# A nanobody against a DUF1871 domain-containing protein

The target is a DUF1871 domain-containing protein from Bacillota, and the binder is a nanobody (VHH) of 124 residues. Residues are numbered sequentially along each chain shown, not by an antibody numbering scheme.

Target sequence: MKYNKIEKIINDWDPINLFPYSPPDEYRTEIEKIYNSCDKVCDKEALGRLIYKVFVDEFGDDVFKFNVNKCVEIAGLILSEDTL

Starting design: QVQLVESGGGLVQAGGSLRLSCAASRRPFVGRAMAWFRQAPGKEREFVAKIDIIGRTTTYGDSVKGRFTISRDNAEYLVYLQMDSLKPEDTAVYYCAAGIDDDDGIGPEYYSYWGQGTQVTVSS

The starting nanobody sits mainly on its CDR1. There, R26 forms salt bridges with E26, E30 and E58 of the target and hydrogen-bonds to the backbone of E26. R27 packs on F59, and V30 rests against L18, E26 and F59. R32 pairs with D62, hydrogen-bonds to the backbone of F59 and packs on V63. Smaller contributions come from I54 in CDR2, against Y21, from I100 in CDR3, against D62, and from the framework residue Y77, which packs on and hydrogen-bonds to E26.

The structures are computed models, and every effect on binding reported here is calculated from the modelled interface, not measured at the bench.

## The arginines of CDR1

The first variant carries R32W, in CDR1. Introduced into this binder, R32W is predicted to be a setback for binding, and a large one. The arginine it replaces holds D62 through a salt bridge, F59 through a backbone hydrogen bond and V63 through packing. The model cannot place W32 reliably on the target. A likely reason is that tryptophan, though large, has no positive charge to offer D62. The change is dropped.

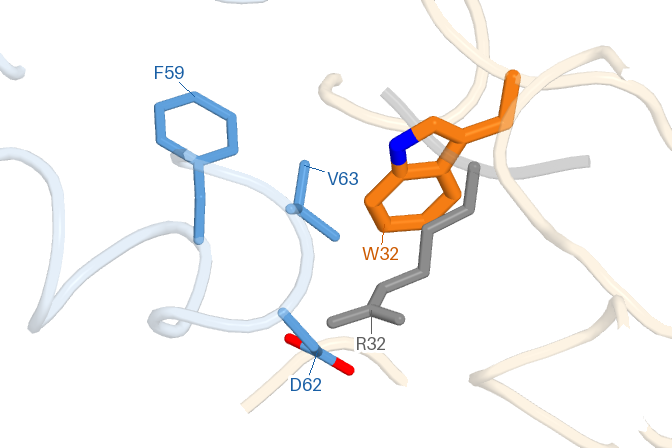
Close-up of R32W with target residues F59, D62 and V63; the old side chain is gray, the new one orange and the target blue. Only one of the repeated predictions is pictured each time, with dashes for its possible hydrogen bonds; only those that persist from model to model count as bonds in the text.

The next variant joins two neighbouring changes, R26S/R27Q. For this binder, the pair is predicted to hinder binding severely. R26 contacts E26, E30 and E58, while R27 packs on F59; neither S26 nor Q27 settles into a dependable position. Both replacements are uncharged, which probably suits this acidic patch poorly, but the pair does not show which loss matters more. The best design so far remains the starting one.

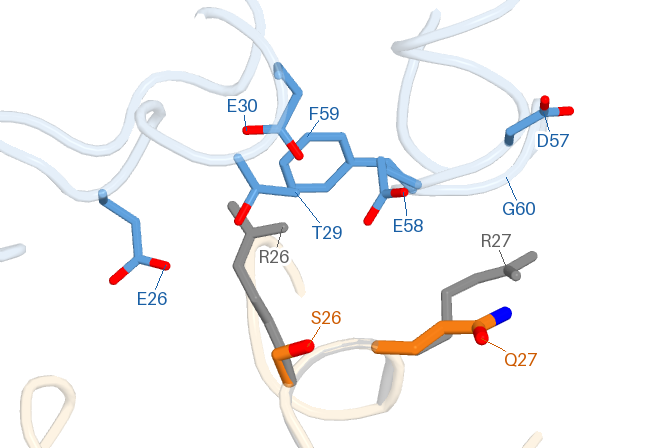
Close-up of R26S/R27Q, laid onto the earlier design's pose, with target residues E26, T29, E30, D57, E58, F59 and G60.

A triple variant follows, R27Y/R32I/I100Y, spanning CDR1 and CDR3. With these changes introduced, the predicted affinity of the binder for the target falls steeply. The contacts at stake are those of R27 with F59, R32 with F59, D62 and V63, and I100 with D62. None of the three new side chains has a trustworthy placement. Losing two positive charges beside acidic residues may contribute, though the share of each change stays unknown. None is kept.

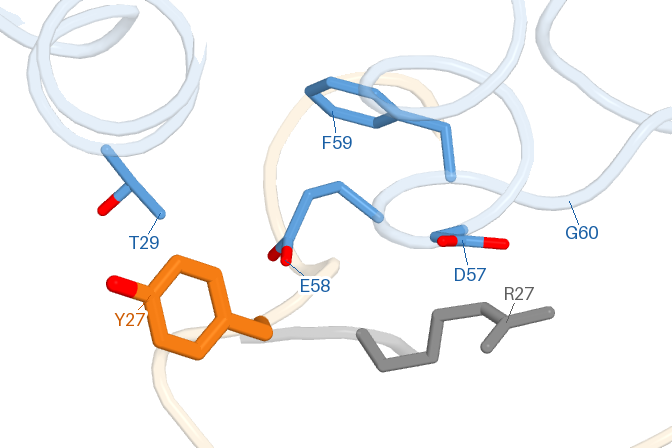
Close-up of R27Y, laid onto the earlier design's pose, with target residues T29, D57, E58, F59 and G60.

## The middle of CDR1

G31 lies between V30 and R32, and the variant here is G31A. In it, the interaction with the target is predicted to be weakened, plainly but not drastically. The glycine only grazes I16, L18 and V63, whereas A31 packs on I16, and R27 gains a hydrogen bond to the backbone of D57. The listed contacts therefore do not explain the loss; one possibility is that even a methyl group is too bulky here. Glycine stays.

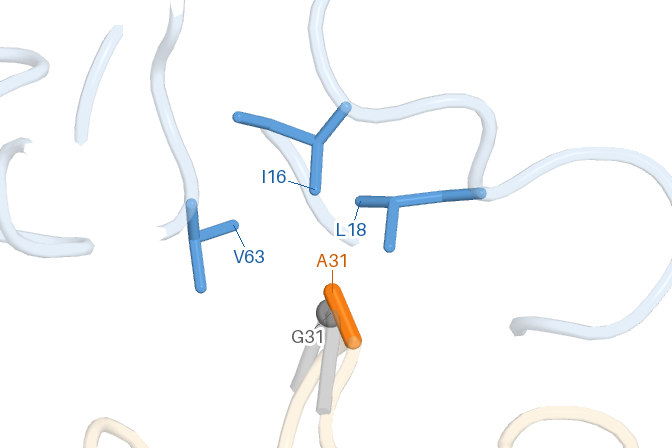
Close-up of G31A with target residues I16, L18 and V63.

One position earlier, the change is V30P. This mutant should, by prediction, bind the target far less avidly than the best design so far. V30 packs on L18, E26 and F59, and the model gives P30 no dependable position there. Proline's ring restricts the backbone, so the loop may no longer present itself in the same way. Valine is retained.

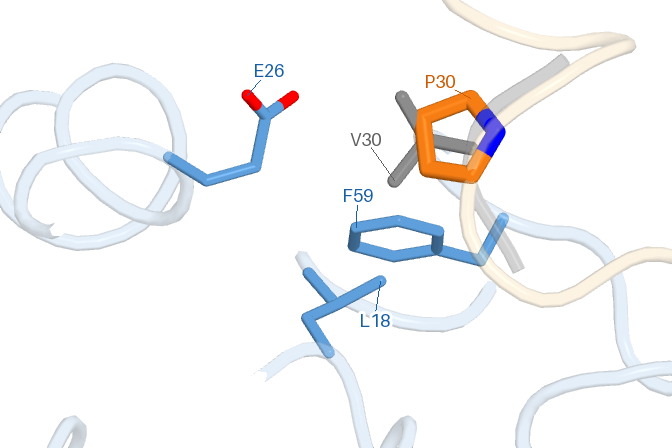
Close-up of V30P with target residues L18, E26 and F59.

## Positions 33 and 100

The next variant combines A33S, in CDR1, with I100V, in CDR3. Predicted binding to the target after A33S/I100V is improved, tentatively. Position 33 has no steady target contact before or after, and V100 packs on D62 as I100 does. Elsewhere, R27 hydrogen-bonds to the backbone of D57 and N74, in the framework, to the backbone of Y21. These added bonds may help, although the R27 bond also appears with G31A, where predicted binding weakens. The two changes are not separated, and both are carried forward.

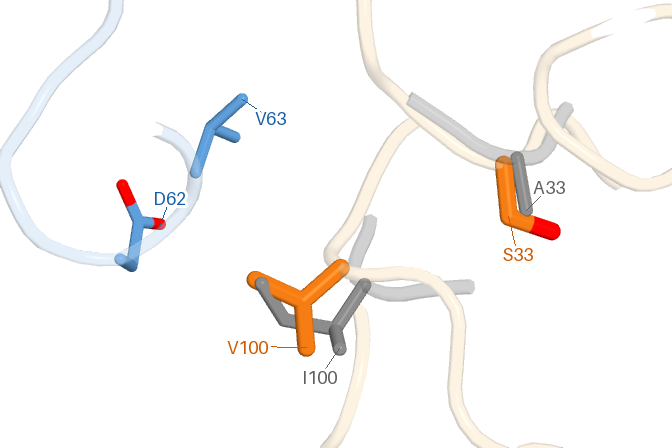
Close-up of I100V/A33S with target residues D62 and V63.

## R27 alone

On this new background, the change is R27S. Introduced into this binder, it is predicted to be a serious setback for binding. R27 hydrogen-bonds to the backbone of D57 and packs on F59; S27 has only a marginal contact with E58. Serine is shorter and uncharged, which probably leaves it unable to replace either interaction. Because the change stands alone, the loss can be assigned to position 27. The arginine stays.

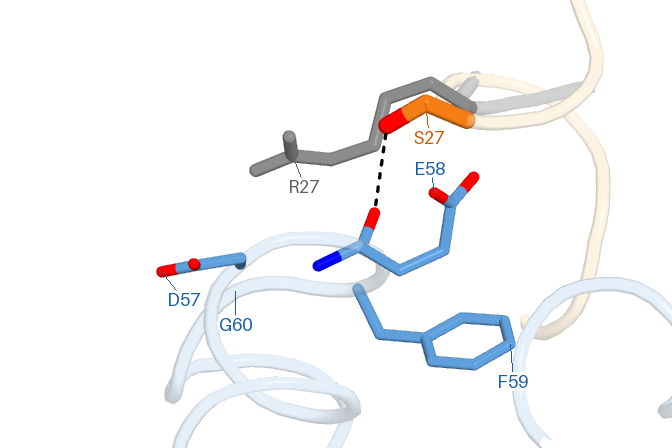
Close-up of R27S with target residues D57, E58, F59 and G60.

## CDR2 beside I16

In CDR2, the variant is I53K. For this binder, the change is predicted to help binding, by a large margin. I53 makes only slight contact with I16 and N17, while K53 hydrogen-bonds to the backbone of I16. The likely benefit is that lysine brings a polar, charged end to a place where isoleucine can form no such bond. I53K joins A33S and I100V in the best design so far.

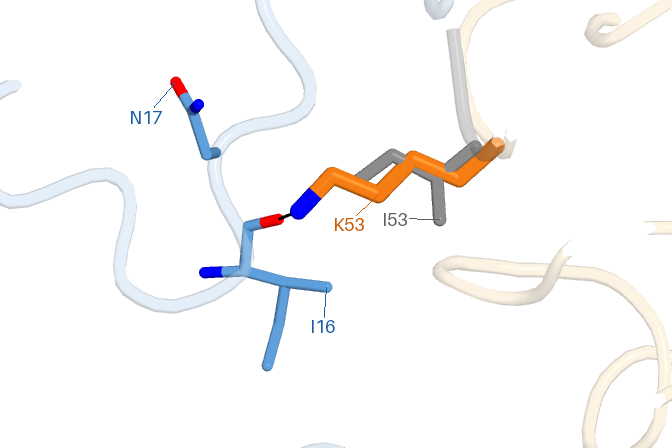
Close-up of I53K with target residues I16 and N17.

## The far end of CDR3

The variant here is Y111F, late in CDR3. With it introduced, the predicted affinity of the binder for the target holds steady. Neither the tyrosine nor the phenylalanine keeps a steady contact with the target. The change removes one hydroxyl group, and at a position away from the interface that probably costs little. With no gain to justify it, the change is not carried forward.

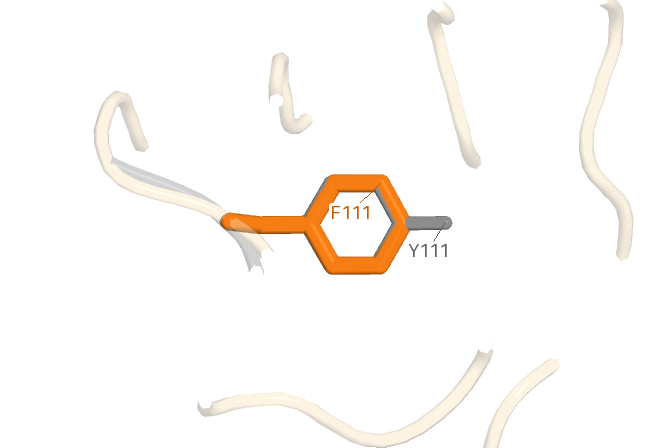
Close-up of Y111F, with no target residue close enough to be drawn.

## CDR1 revisited

Position 32 returns with R32L. In this variant, the interaction with the target is predicted to be greatly weakened. As before, the arginine pairs with D62, hydrogen-bonds to the backbone of F59 and packs on V63, and L32 finds no reliable place among them. Leucine could in principle offer packing, but like tryptophan it cannot supply the charge opposite D62. Arginine is kept.

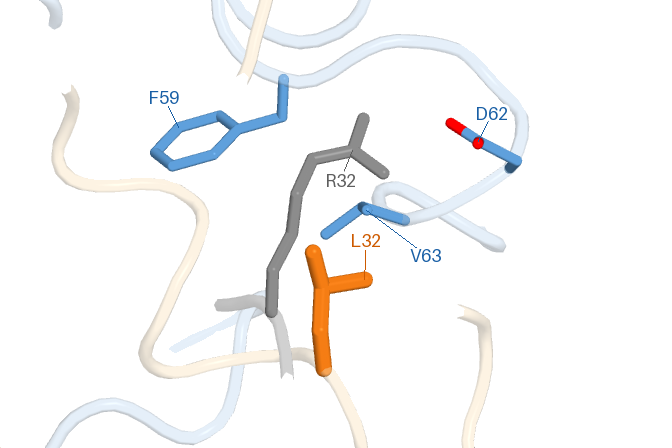
Close-up of R32L with target residues F59, D62 and V63.

The following variant makes three CDR1 changes at once, R27G/G31T/R32K. It should, by prediction, bind the target far less avidly than the best design so far. R27 and R32 hold D57, F59, D62 and V63 between them, and G31 touches its surroundings lightly; all three replacements are poorly placed in the model. K32 keeps a positive charge, so charge at that position is evidently not enough to rescue this combination. Which change does the damage cannot be told.

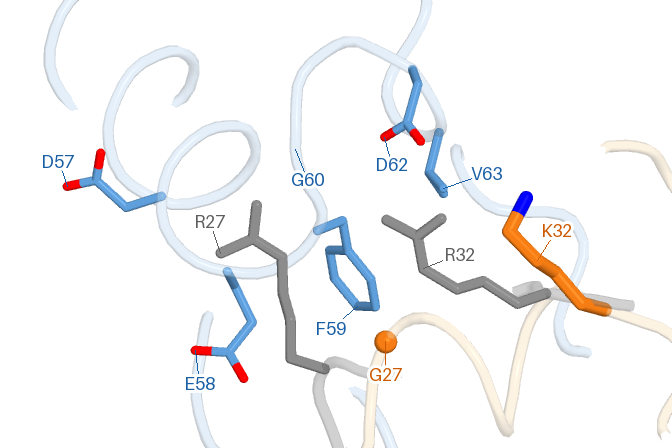
Close-up of R27G/R32K with target residues D57, E58, F59, G60, D62 and V63.

At position 31 alone, the change is G31S. Predicted binding to the target after it is much reduced, even though S31 gains a hydrogen bond to the backbone of I16. Meanwhile K53 gives up its own bond to that backbone, R27 its packing on F59, and V30 its packing on E26. The new bond apparently does not repay what the neighbours lose. Glycine stays.

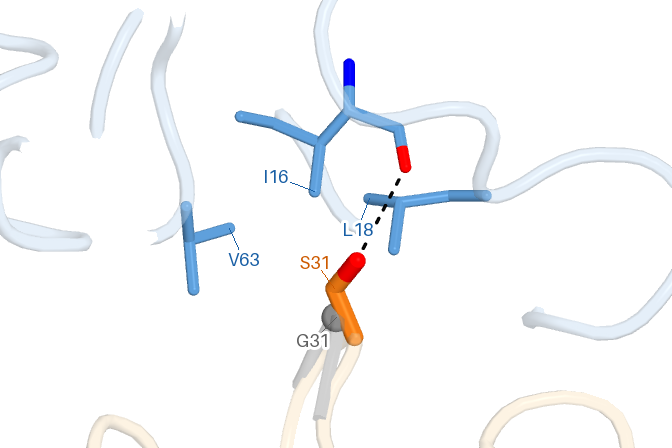
Close-up of G31S with target residues I16, L18 and V63.

R27G is next, this time by itself. Introduced into this binder, it is predicted to be a major setback for binding. The arginine's hydrogen bond to the backbone of D57 and its packing on F59 both disappear, leaving G27 just brushing E58. Glycine has no side chain to make either contact, which is probably reason enough. R27 remains.

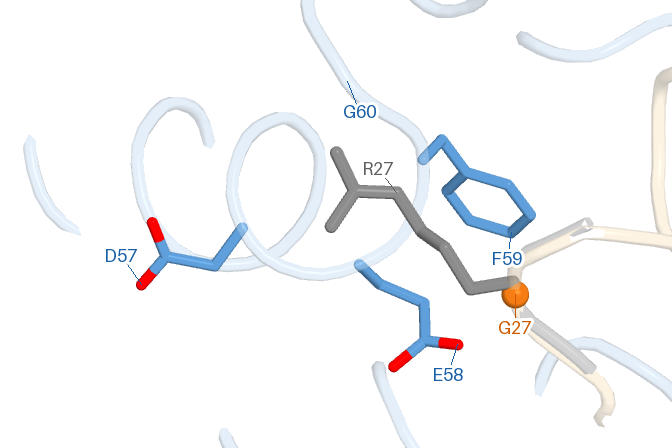
Close-up of R27G with target residues D57, E58, F59 and G60.

A double variant, V30I/G31A, tests the neighbouring pair. For this binder, the combination is predicted to hinder binding strongly. I30 keeps the valine's packing on L18, E26 and F59, and A31 packs on I16, but R56 in CDR2 loses its packing on Y21. These contacts only partly account for so large a drop. G31A alone is also predicted to be unfavourable, on the starting background, while V30I is never isolated. Neither change is kept.

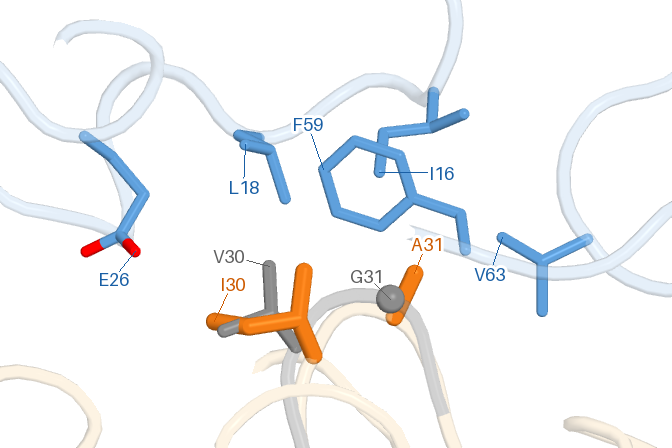
Close-up of V30I/G31A with target residues I16, L18, E26, F59 and V63.

## CDR1 and CDR2 together

This variant combines P28A and S33A, in CDR1, with R56L, in CDR2. With P28A/S33A/R56L introduced, the predicted affinity of the binder for the target rises. Positions 28 and 33 have no steady target contact before or after. R56 both hydrogen-bonds to and packs on Y21, and L56 keeps only the packing. Leucine's nonpolar side chain may suit the aromatic ring, but the contacts do not settle where the gain comes from. All three changes are carried forward, which returns position 33 to its original alanine.

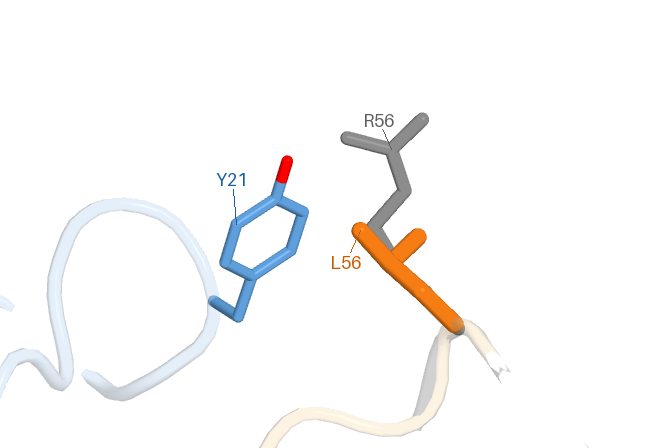
Close-up of R56L with target residue Y21.

## G31 and R26

The change G31D places an acidic side chain in the middle of CDR1. In this variant, the interaction with the target is predicted to be severely weakened. The glycine lightly touches I16, L18 and V63, and D31 has no trustworthy position near them. A negative charge is probably unwelcome beside these nonpolar side chains. Glycine is retained.

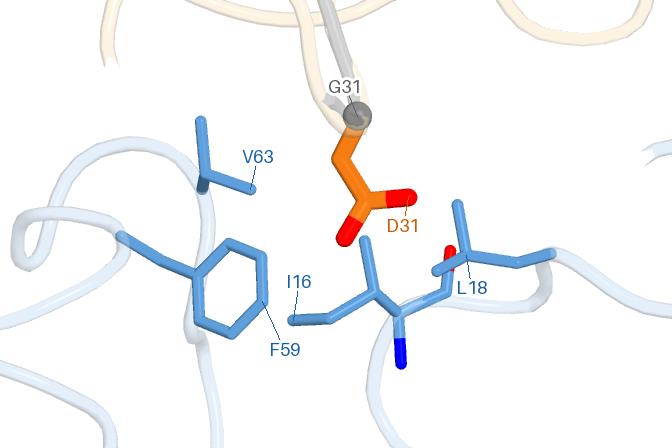
Close-up of G31D, laid onto the earlier design's pose, with target residues I16, L18, F59 and V63.

R26F changes the first arginine of CDR1 by itself. The mutant should, by prediction, bind the target far less avidly than the best design so far. R26 forms salt bridges with E26, E30 and E58, hydrogen-bonds to the backbone of E26 and packs on F59; F26 cannot be placed with any certainty. Phenylalanine might offer packing, but it has no charge for the three glutamates, which likely explains much of the loss. Arginine stays.

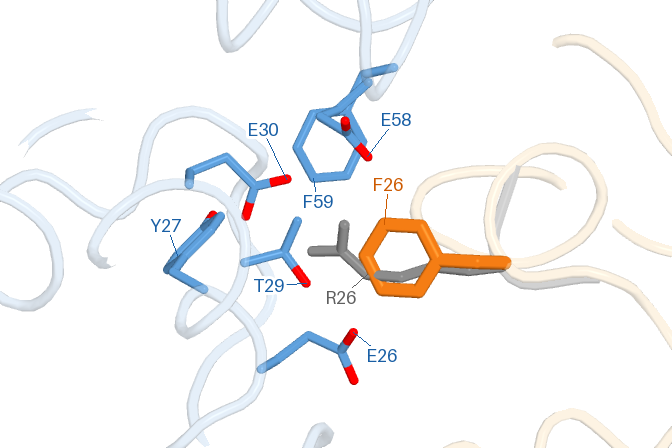
Close-up of R26F, laid onto the earlier design's pose, with target residues E26, Y27, T29, E30, E58 and F59.

## The complete interface

The overall best design is the one that carries P28A, I53K, R56L and I100V relative to the start. It is predicted to bind far better than the starting design, and its modelled interface is confident.

Final design: QVQLVESGGGLVQAGGSLRLSCAASRRAFVGRAMAWFRQAPGKEREFVAKIDKIGLTTTYGDSVKGRFTISRDNAEYLVYLQMDSLKPEDTAVYYCAAGVDDDDGIGPEYYSYWGQGTQVTVSS

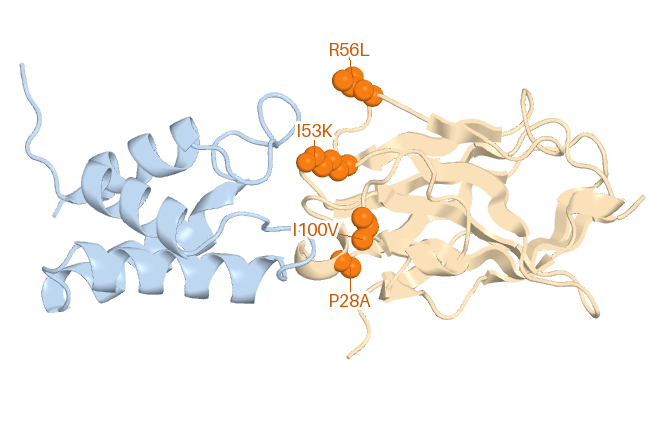
The whole final complex, with the target pale blue, the binder pale orange and the side chains that differ from the start shown as orange spheres.

## What this target wants from a binder

The predictions favor a CDR1 rich in arginine, set against the acidic and aromatic surface formed by E26, E30, D57, E58, F59 and D62. Position 26 needs a long, positively charged side chain for the three glutamates. Position 27 also favors arginine, which reaches the backbone of D57 and packs on F59; serine and glycine, each tried alone, are both predicted to be much worse. At position 32, arginine serves D62, F59 and V63 together, and neither tryptophan nor leucine replaces it. Lysine there is tried only alongside other changes, so its own effect remains open.

Between these arginines, V30 supplies nonpolar packing on L18 and F59. Proline is best avoided there, while isoleucine is untested alone. Position 31 favors glycine: alanine, serine and aspartate each weaken predicted binding, even where they add a contact. A new contact is therefore worth little if the loop around it pays for it.

CDR2 favors a lysine at position 53, which can hydrogen-bond to the backbone of I16, and nonpolar side chains at 54 and 56 against Y21. The case for leucine at 56 is weaker, because it arrives with two other changes. Likewise, valine at position 100 comes with A33S, so its own value is uncertain. In the framework, N74 and Y77 add hydrogen bonds to Y21 and E26 and are sensible to keep. Position 111, away from the target, tolerates phenylalanine in place of tyrosine and appears to be a poor place to look for gains.